The chemical problem at this site is how to grip a surface with few large hydrophobic side chains. A stretch of helix mixes small alanines with charged residues, then runs into a loop rich in glycine and proline, with another helix nearby. The target is a bacterial DUF3303 domain-containing protein, and the binder is an antibody Fv. All structures and changes in binding described here are computed predictions, not measurements.

Target sequence: MKYIVTYEIRSAGRDAAIARFKATGGPTPPGATLLGRWTRADFSGGYALVESDDVTAVLQFALSWNDLIEIGVEPVVEDAALAEVLGRMS

Starting design: VH: EVQLQQSGAEIVRSGASVKLSCAASGFPVTSIAIHWVKQRPEQGLEWIGWIAAQTGLTAYAPKFQGKATMTADTSSNTAYLQLSRLTSEDTAVYFCNGITYGPNGDIITYWGQGTTLTVSS VL: DVLMTQTPLSLPVSLGDQASISCRSSQSLQLGEDVYDLEWYLQKPGQSPKLLIYKASTRYSGVPDRFSGSGSGTDFTLKISRVEAEDLGVYYCFQSFHLPLTFGGGTKLEIK

The two are predicted to dock like this:
Amino acid sequence: MKYIVTYEIRSAGRDAAIARFKATGGPTPPGATLLGRWTRADFSGGYALVESDDVTAVLQFALSWNDLIEIGVEPVVEDAALAEVLGRMS
Amino acid sequence: EVQLQQSGAEIVRSGASVKLSCAASGFPVTSIAIHWVKQRPEQGLEWIGWIAAQTGLTAYAPKFQGKATMTADTSSNTAYLQLSRLTSEDTAVYFCNGITYGPNGDIITYWGQGTTLTVSS
Amino acid sequence: DVLMTQTPLSLPVSLGDQASISCRSSQSLQLGEDVYDLEWYLQKPGQSPKLLIYKASTRYSGVPDRFSGSGSGTDFTLKISRVEAEDLGVYYCFQSFHLPLTFGGGTKLEIK
């Protein structure tokens, strides 16, 4: 399953978040695969596309960062799965 | 069992290159940052750099730019440190150190056993 | 580069003594309110370094509570309340806030 992870960088956590990224390059915990990461151009936050078959790995990913930044996690449905569900409706 | 297993001791001629390995077991190498640390005989620790294997992103200490090249192979679950144009100053033990973050930013870390490199004239 | 200066270079002790090791950085390591990106490592002879303290004062998993870290800004201290034989070795401070990441020069804890 895929998840959109949204993160928000507040002024109080900005320097710490930069430092952690500079120290590690931002690896992901086991059980979650990072498919892409984007930072908004104003550095207010960003997005990550994460794939996992275990939502607890996605939670662990959020917990590894949400001491410094605000993390939102949304499961998403891609077009192939959406088309399958919609096809059953007729 | 979680560990980082480093390649065996190397004796290499001055001017040559060497590639040291750090194999992860018990976890995917993509889940950690791999740091490389140099320790010359009877001396302190020097940070060489880190690699994030999932993206290939690296950071190097300026002293090691042009000297060291870090790579990772996700299919073999192994990180590598290549050292070029070897001199006697490169004679050292080289450690790999895996770092990841758990809940609340807690650190989880593993150290390899070190690889002794000796550069001969 | 952030210079990490440790004192003393050598610290002879008797078992059971308190030991205190200082680390000074050339730049602030402050991450946020009371949070500093400073680590302490112990390297025993013939072994890899082992993490003792991170964030200046947080003990790593499995580290005995006789180890404590403190400090702020640029001045940090590692204390060992009752030195045991297993504590002997070389202690390094390490900053992970500024690139390049840098170690202190080391402090050898040894029996007098």

Residues are numbered sequentially along each chain, not by an antibody numbering scheme. At the start, heavy-chain P28 and S31 rest on the target's proline-rich loop, while heavy-chain H35 and W50 hydrogen-bond to the target's backbone at A23 and K22, respectively. Heavy-chain Y101 lies against the target's R20 and T24. Light-chain L31, F97 and L99 cover the target's A16, A19 and K22, in that order. Each round is compared with the parent, meaning the best design so far.

In round 1, swapping heavy-chain I107K and light-chain F97L into the parent is predicted to impair binding. In the parent, I107 has no stable contact with the target, whereas F97 sits against the target's A19. The variant cannot be placed reliably on the target, so its contacts are unknown. Either the new charge or the loss of the aromatic ring could be responsible, and neither change is kept.

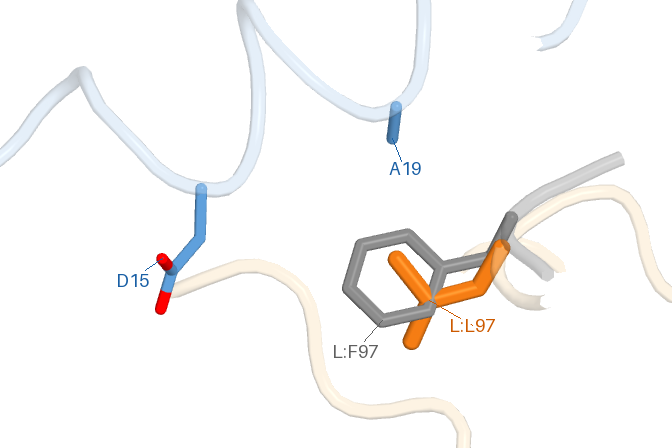
Light-chain F97L beside the target's D15 and A19, with the old side chain in gray, the new one in orange and target residues in blue. These views use one predicted model apiece and draw its polar contacts as dashes; the text goes by what most predictions agree on, which may be fewer bonds.

Round 2 makes light-chain S96G/L99P, which seems to hurt modelled binding. S96 originally grazes the target's A19 and A23, and L99 leans on its K22. No trustworthy pose emerges afterward. Glycine loosens a backbone and proline restricts it, so together they may reshape CDR-L3, the loop that also carries F97. The parent stays.

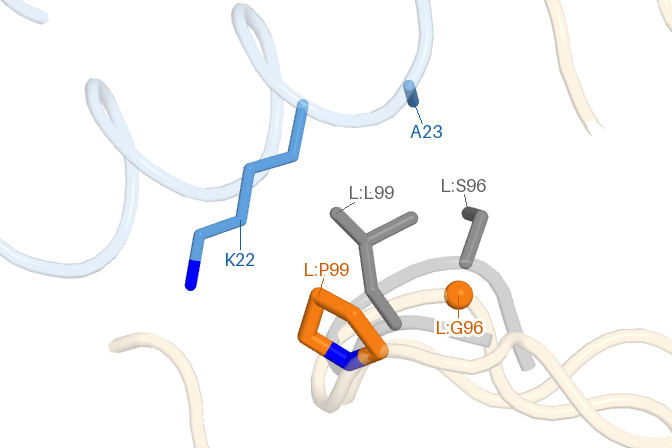
Light-chain S96G/L99P with the target's K22 and A23.

With heavy-chain G105R in place in round 3, predicted binding falls. The glycine lies in CDR-H3, just brushing the target's R20 and D67. An arginine might in principle pair with D67, but it also brings bulk and positive charge toward R20. The variant's position on the target is too uncertain to test either idea, and the glycine is retained.

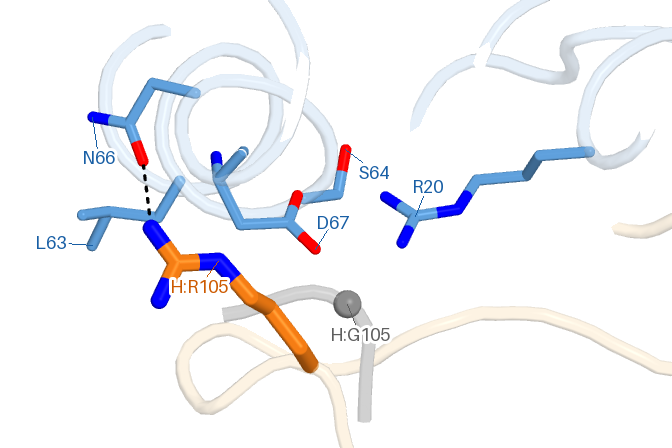
Heavy-chain G105R near the target's R20, L63, S64, N66 and D67.

Where light-chain F97L is made alone, in round 4, the binder's computed affinity slips. The parent's ring rests on the target's A19, and with leucine there is again no dependable pose. This change is therefore sufficient to do harm without the lysine of round 1. An alanine leaves a shallow patch on a helix, which a broad, flat ring probably covers better than a branched side chain. F97 stays.

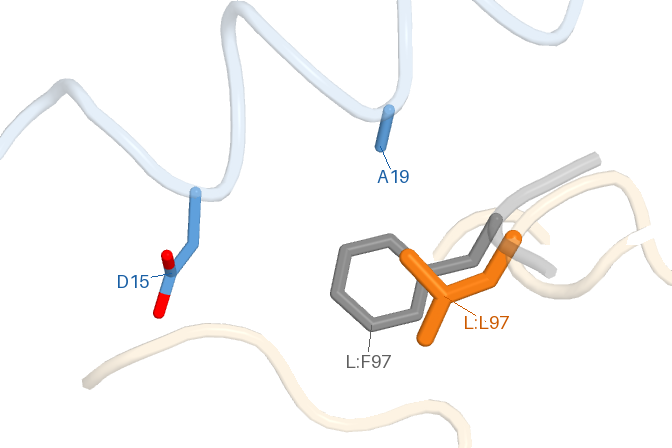
Light-chain F97L with the target's D15 and A19.

For round 5, heavy-chain I99N with light-chain L99S, predicted binding is lower. Heavy-chain I99 makes no persistent target contact, while light-chain L99 lies along the target's K22. The variant has no well-defined bound arrangement. Serine may be too short to engage the lysine, or asparagine may disturb packing within the antibody. Both changes are dropped.

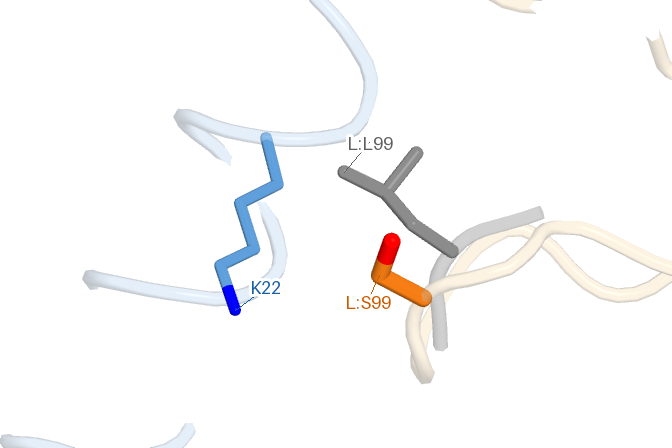
Light-chain L99S beside the target's K22.

In round 6, heavy-chain I32V with light-chain L99D is predicted to strengthen binding greatly. Valine only skims the target's P27, as isoleucine did. The aspartate keeps the leucine's contact with the target's K22 and adds a salt bridge to it. Lysine offers both a hydrocarbon stem and a charged tip, and leucine can use only the stem.

Elsewhere, heavy-chain Q54 gains a hydrogen bond to the backbone of the target's T28, while heavy-chain W50 and A52 lose their packing on the target's A23 and G25, respectively. The salt bridge is the most plausible source of the gain, though the two changes are not separated. This design becomes the parent.

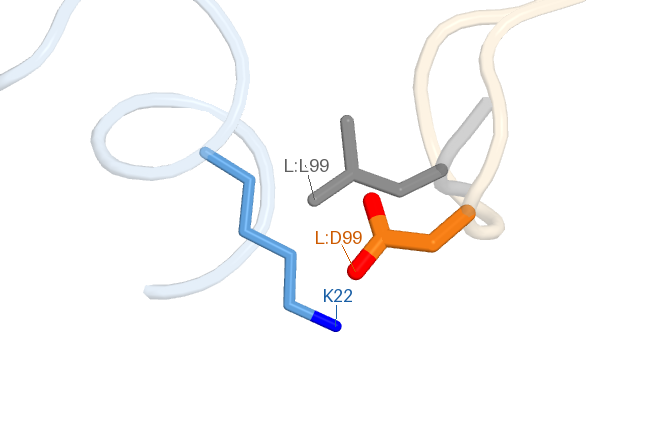
Light-chain L99D beside the target's K22.

Swapped into this parent in round 7, heavy-chain T100G with light-chain G32E severely impairs predicted binding. T100 lightly touches the target's T24 and P27, G32 has no regular contact, and the variant yields no credible pose. Such slight contacts do not explain so large a loss. Removing a glycine from one loop and adding one to another may alter the shape of either, and the parent is unchanged.

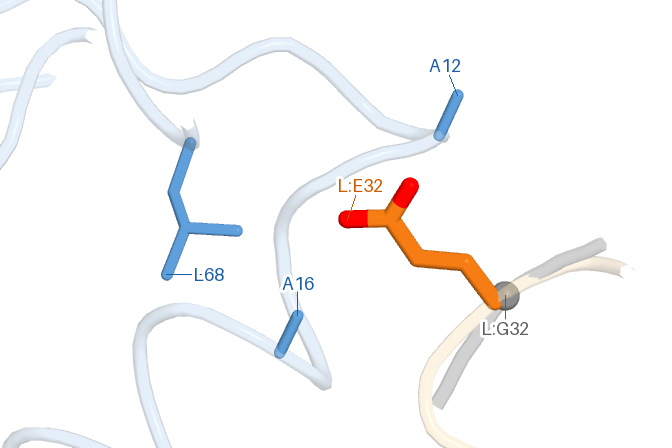
Light-chain G32E near the target's A12, A16 and L68.

Round 8 brings heavy-chain G102Q with light-chain F97D, which seems to hurt computed binding badly. G102 sits at the fringe of the target's L63 and S64, and F97 now covers the target's D15 as well as A19. The variant cannot be confidently positioned. Aspartate removes the ring and could place a negative charge beside D15, a likely penalty, although the glutamine may also crowd the neighbouring helix. Neither is carried forward.

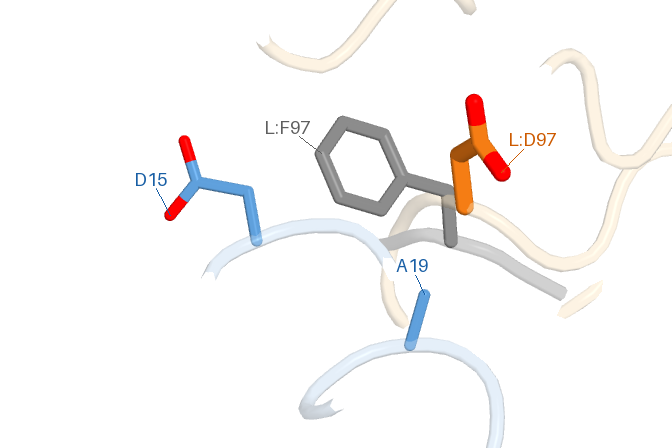
Light-chain F97D with the target's D15 and A19.

With light-chain L101P in place in round 9, predicted binding rises. Neither leucine nor proline makes a lasting contact with the target, so the effect is presumably indirect. What does change is that light-chain K55 no longer sits close to the target's R20, removing an approach between like charges. Proline may settle CDR-L3 or shift how the Fv sits, but that is an inference. L101P joins the parent.

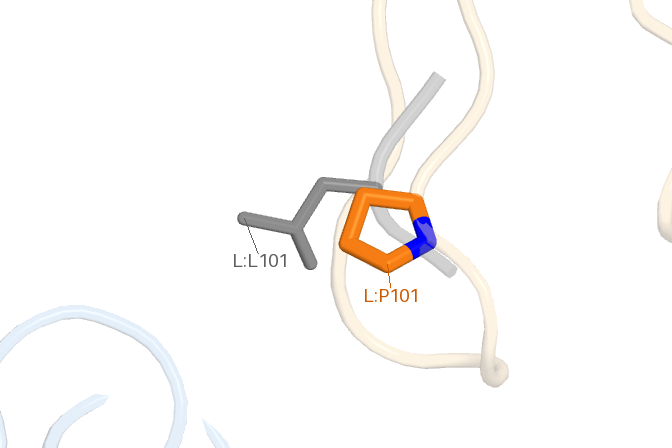
Light-chain L101P, with no target residue close enough to be drawn.

Where light-chain F97M/D99L is made, in round 10, modelled affinity slips. In the parent, F97 covers the target's D15 and A19 and hydrogen-bonds through its own backbone to the target's K22, while D99 forms the salt bridge. Methionine loses these contacts and merely grazes K22, and leucine holds no consistent contact at all. The result fits a need for both the ring and the acid, without showing which matters more. The parent keeps both.

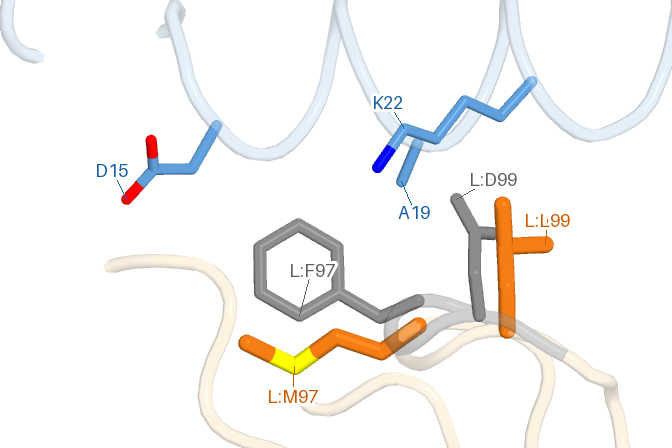
Light-chain F97M/D99L with the target's D15, A19 and K22.

For heavy-chain P103R, in round 11, predicted binding is lower. Proline makes light contact with the target's L63 and S64. Arginine brushes only L63 and finds no charged partner, and light-chain F97 loses its packing on the target's A19. Proline may hold CDR-H3 in a shape that helps seat the whole Fv, which would explain an effect on the other chain. It is retained.

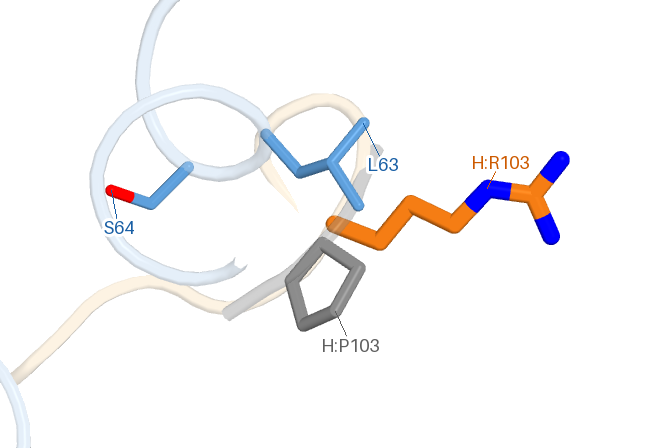
Heavy-chain P103R beside the target's L63 and S64.

In round 12, heavy-chain A53P/N104G is predicted to strengthen binding. Position 53 has no steady hold on the target before or after. Position 104 keeps its backbone-to-backbone hydrogen bond with the target's L63, a bond that needs no side chain. The contacts thus leave the gain unexplained. Proline may stiffen CDR-H2, or glycine may ease a turn in CDR-H3, and both changes pass into the new parent together.

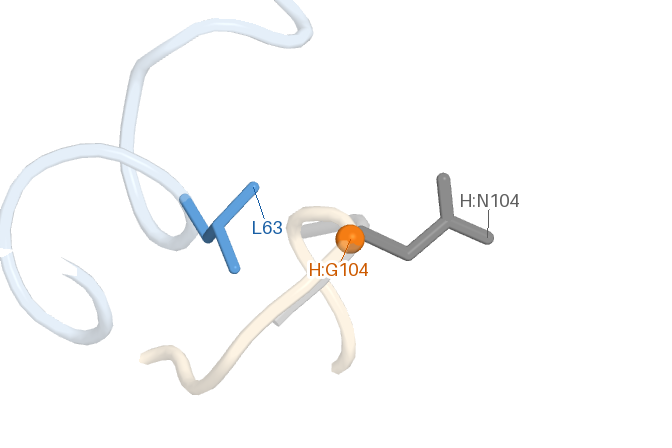
Heavy-chain N104G beside the target's L63.

Swapped into the parent in round 13, heavy-chain Y101F/G102F sharply impairs computed binding. F101 lies on the target's R20 and T24 just as tyrosine did, and F102 only skims the target's Q60 and S64. Heavy-chain P103 gains packing on the target's Q60, but heavy-chain S31 loses it on the target's P29, and heavy-chain W50 on its T24. A ring in place of glycine plausibly displaces the binder, though the missing tyrosine hydroxyl could also matter. The pair is discarded.

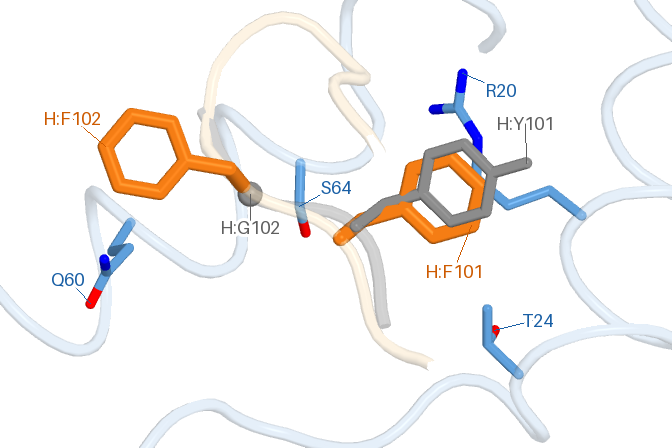
Heavy-chain Y101F/G102F with the target's R20, T24, Q60 and S64.

Round 14 introduces heavy-chain H35W/A52H, which seems to hurt predicted binding. Tryptophan preserves the histidine's packing and hydrogen bond at the target's A23. H52, replacing an alanine that hardly reached the target, packs on its T24 and G25 and hydrogen-bonds to its backbone at K22 and G25. However, heavy-chain W50 loses its packing on the target's K22, T24 and G25. The larger residues appear to compete for a surface that W50 already covers, a reminder to weigh new contacts against those they displace. The parent stands.

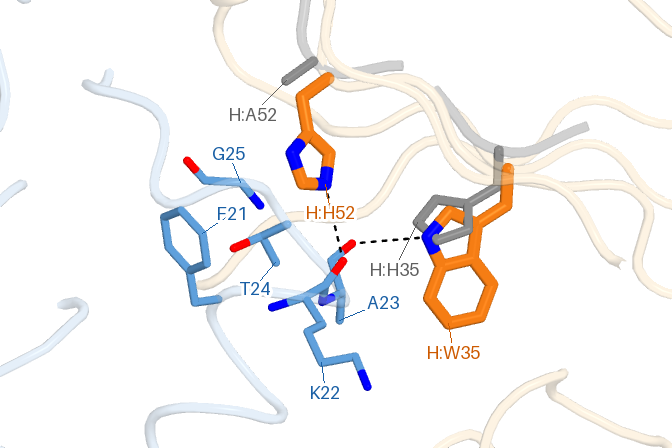
Heavy-chain H35W/A52H along the target's F21, K22, A23, T24 and G25.

With heavy-chain G102S and light-chain L31F in place in round 15, modelled binding falls. Serine grazes the target's L63 and S64 as glycine did. L31 spans the target's D15, A16 and A19, but phenylalanine reaches only D15, and light-chain F97 loses both its packing on D15 and its hydrogen bond to the target's K22. Heavy-chain P103 picks up the target's Q60, and heavy-chain G105 hydrogen-bonds to its R20, evidently without making up the loss. A second ring may fit poorly beside F97, although serine's share is unknown. Neither change is kept.

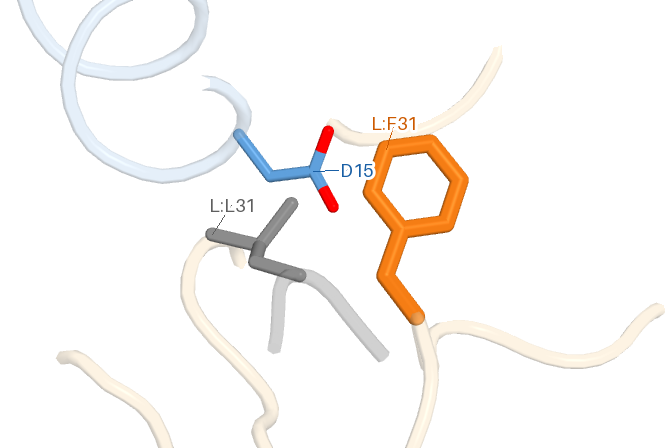
Light-chain L31F beside the target's D15, with the old binder laid onto the new pose.

The best design overall comes from round 12 and carries heavy-chain I32V/A53P/N104G and light-chain L99D/L101P. It is predicted to bind far better than the starting design, and its interface is modelled with confidence.

Final design: VH: EVQLQQSGAEIVRSGASVKLSCAASGFPVTSVAIHWVKQRPEQGLEWIGWIAPQTGLTAYAPKFQGKATMTADTSSNTAYLQLSRLTSEDTAVYFCNGITYGPGGDIITYWGQGTTLTVSS VL: DVLMTQTPLSLPVSLGDQASISCRSSQSLQLGEDVYDLEWYLQKPGQSPKLLIYKASTRYSGVPDRFSGSGSGTDFTLKISRVEAEDLGVYYCFQSFHDPPTFGGGTKLEIK

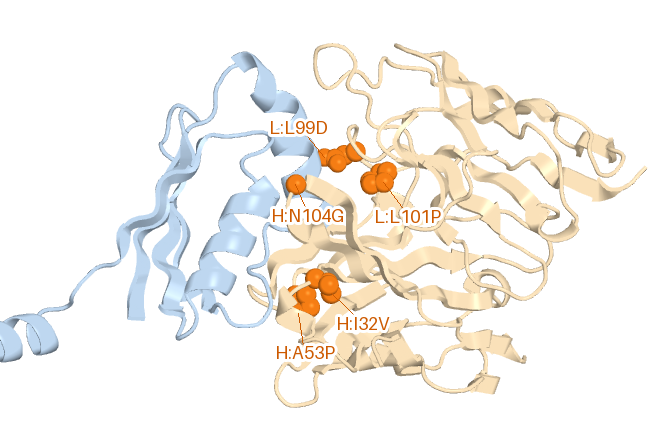
The whole final complex, with the target in pale blue, the binder in pale orange and side chains that differ from the start as orange spheres.

The predictions favor a binder that covers the target's helix closely and answers its lysine. That means an acid at light-chain 99 for the target's K22, phenylalanine at light-chain 97 over its D15 and A19, and leucine alongside at light-chain 31. Heavy-chain H35, W50 and Q54 supply hydrogen bonds to the target's backbone, and heavy-chain Y101 lays a ring on its R20 and T24. Heavy-chain P28, S31 and L57, never varied here, add packing on the target's prolines and F21.

Near the target's L63, the predictions favor a compact CDR-H3, with proline at heavy-chain 103 and glycines at 102, 104 and 105, although 102 and 104 are only changed alongside other positions. Away from direct contact, they favor proline at light-chain 101 and, less certainly, at heavy-chain 53. They disfavor arginine at heavy-chain 103 or 105, giving up the ring at light-chain 97, and added bulk that pushes heavy-chain W50 or light-chain F97 off the target.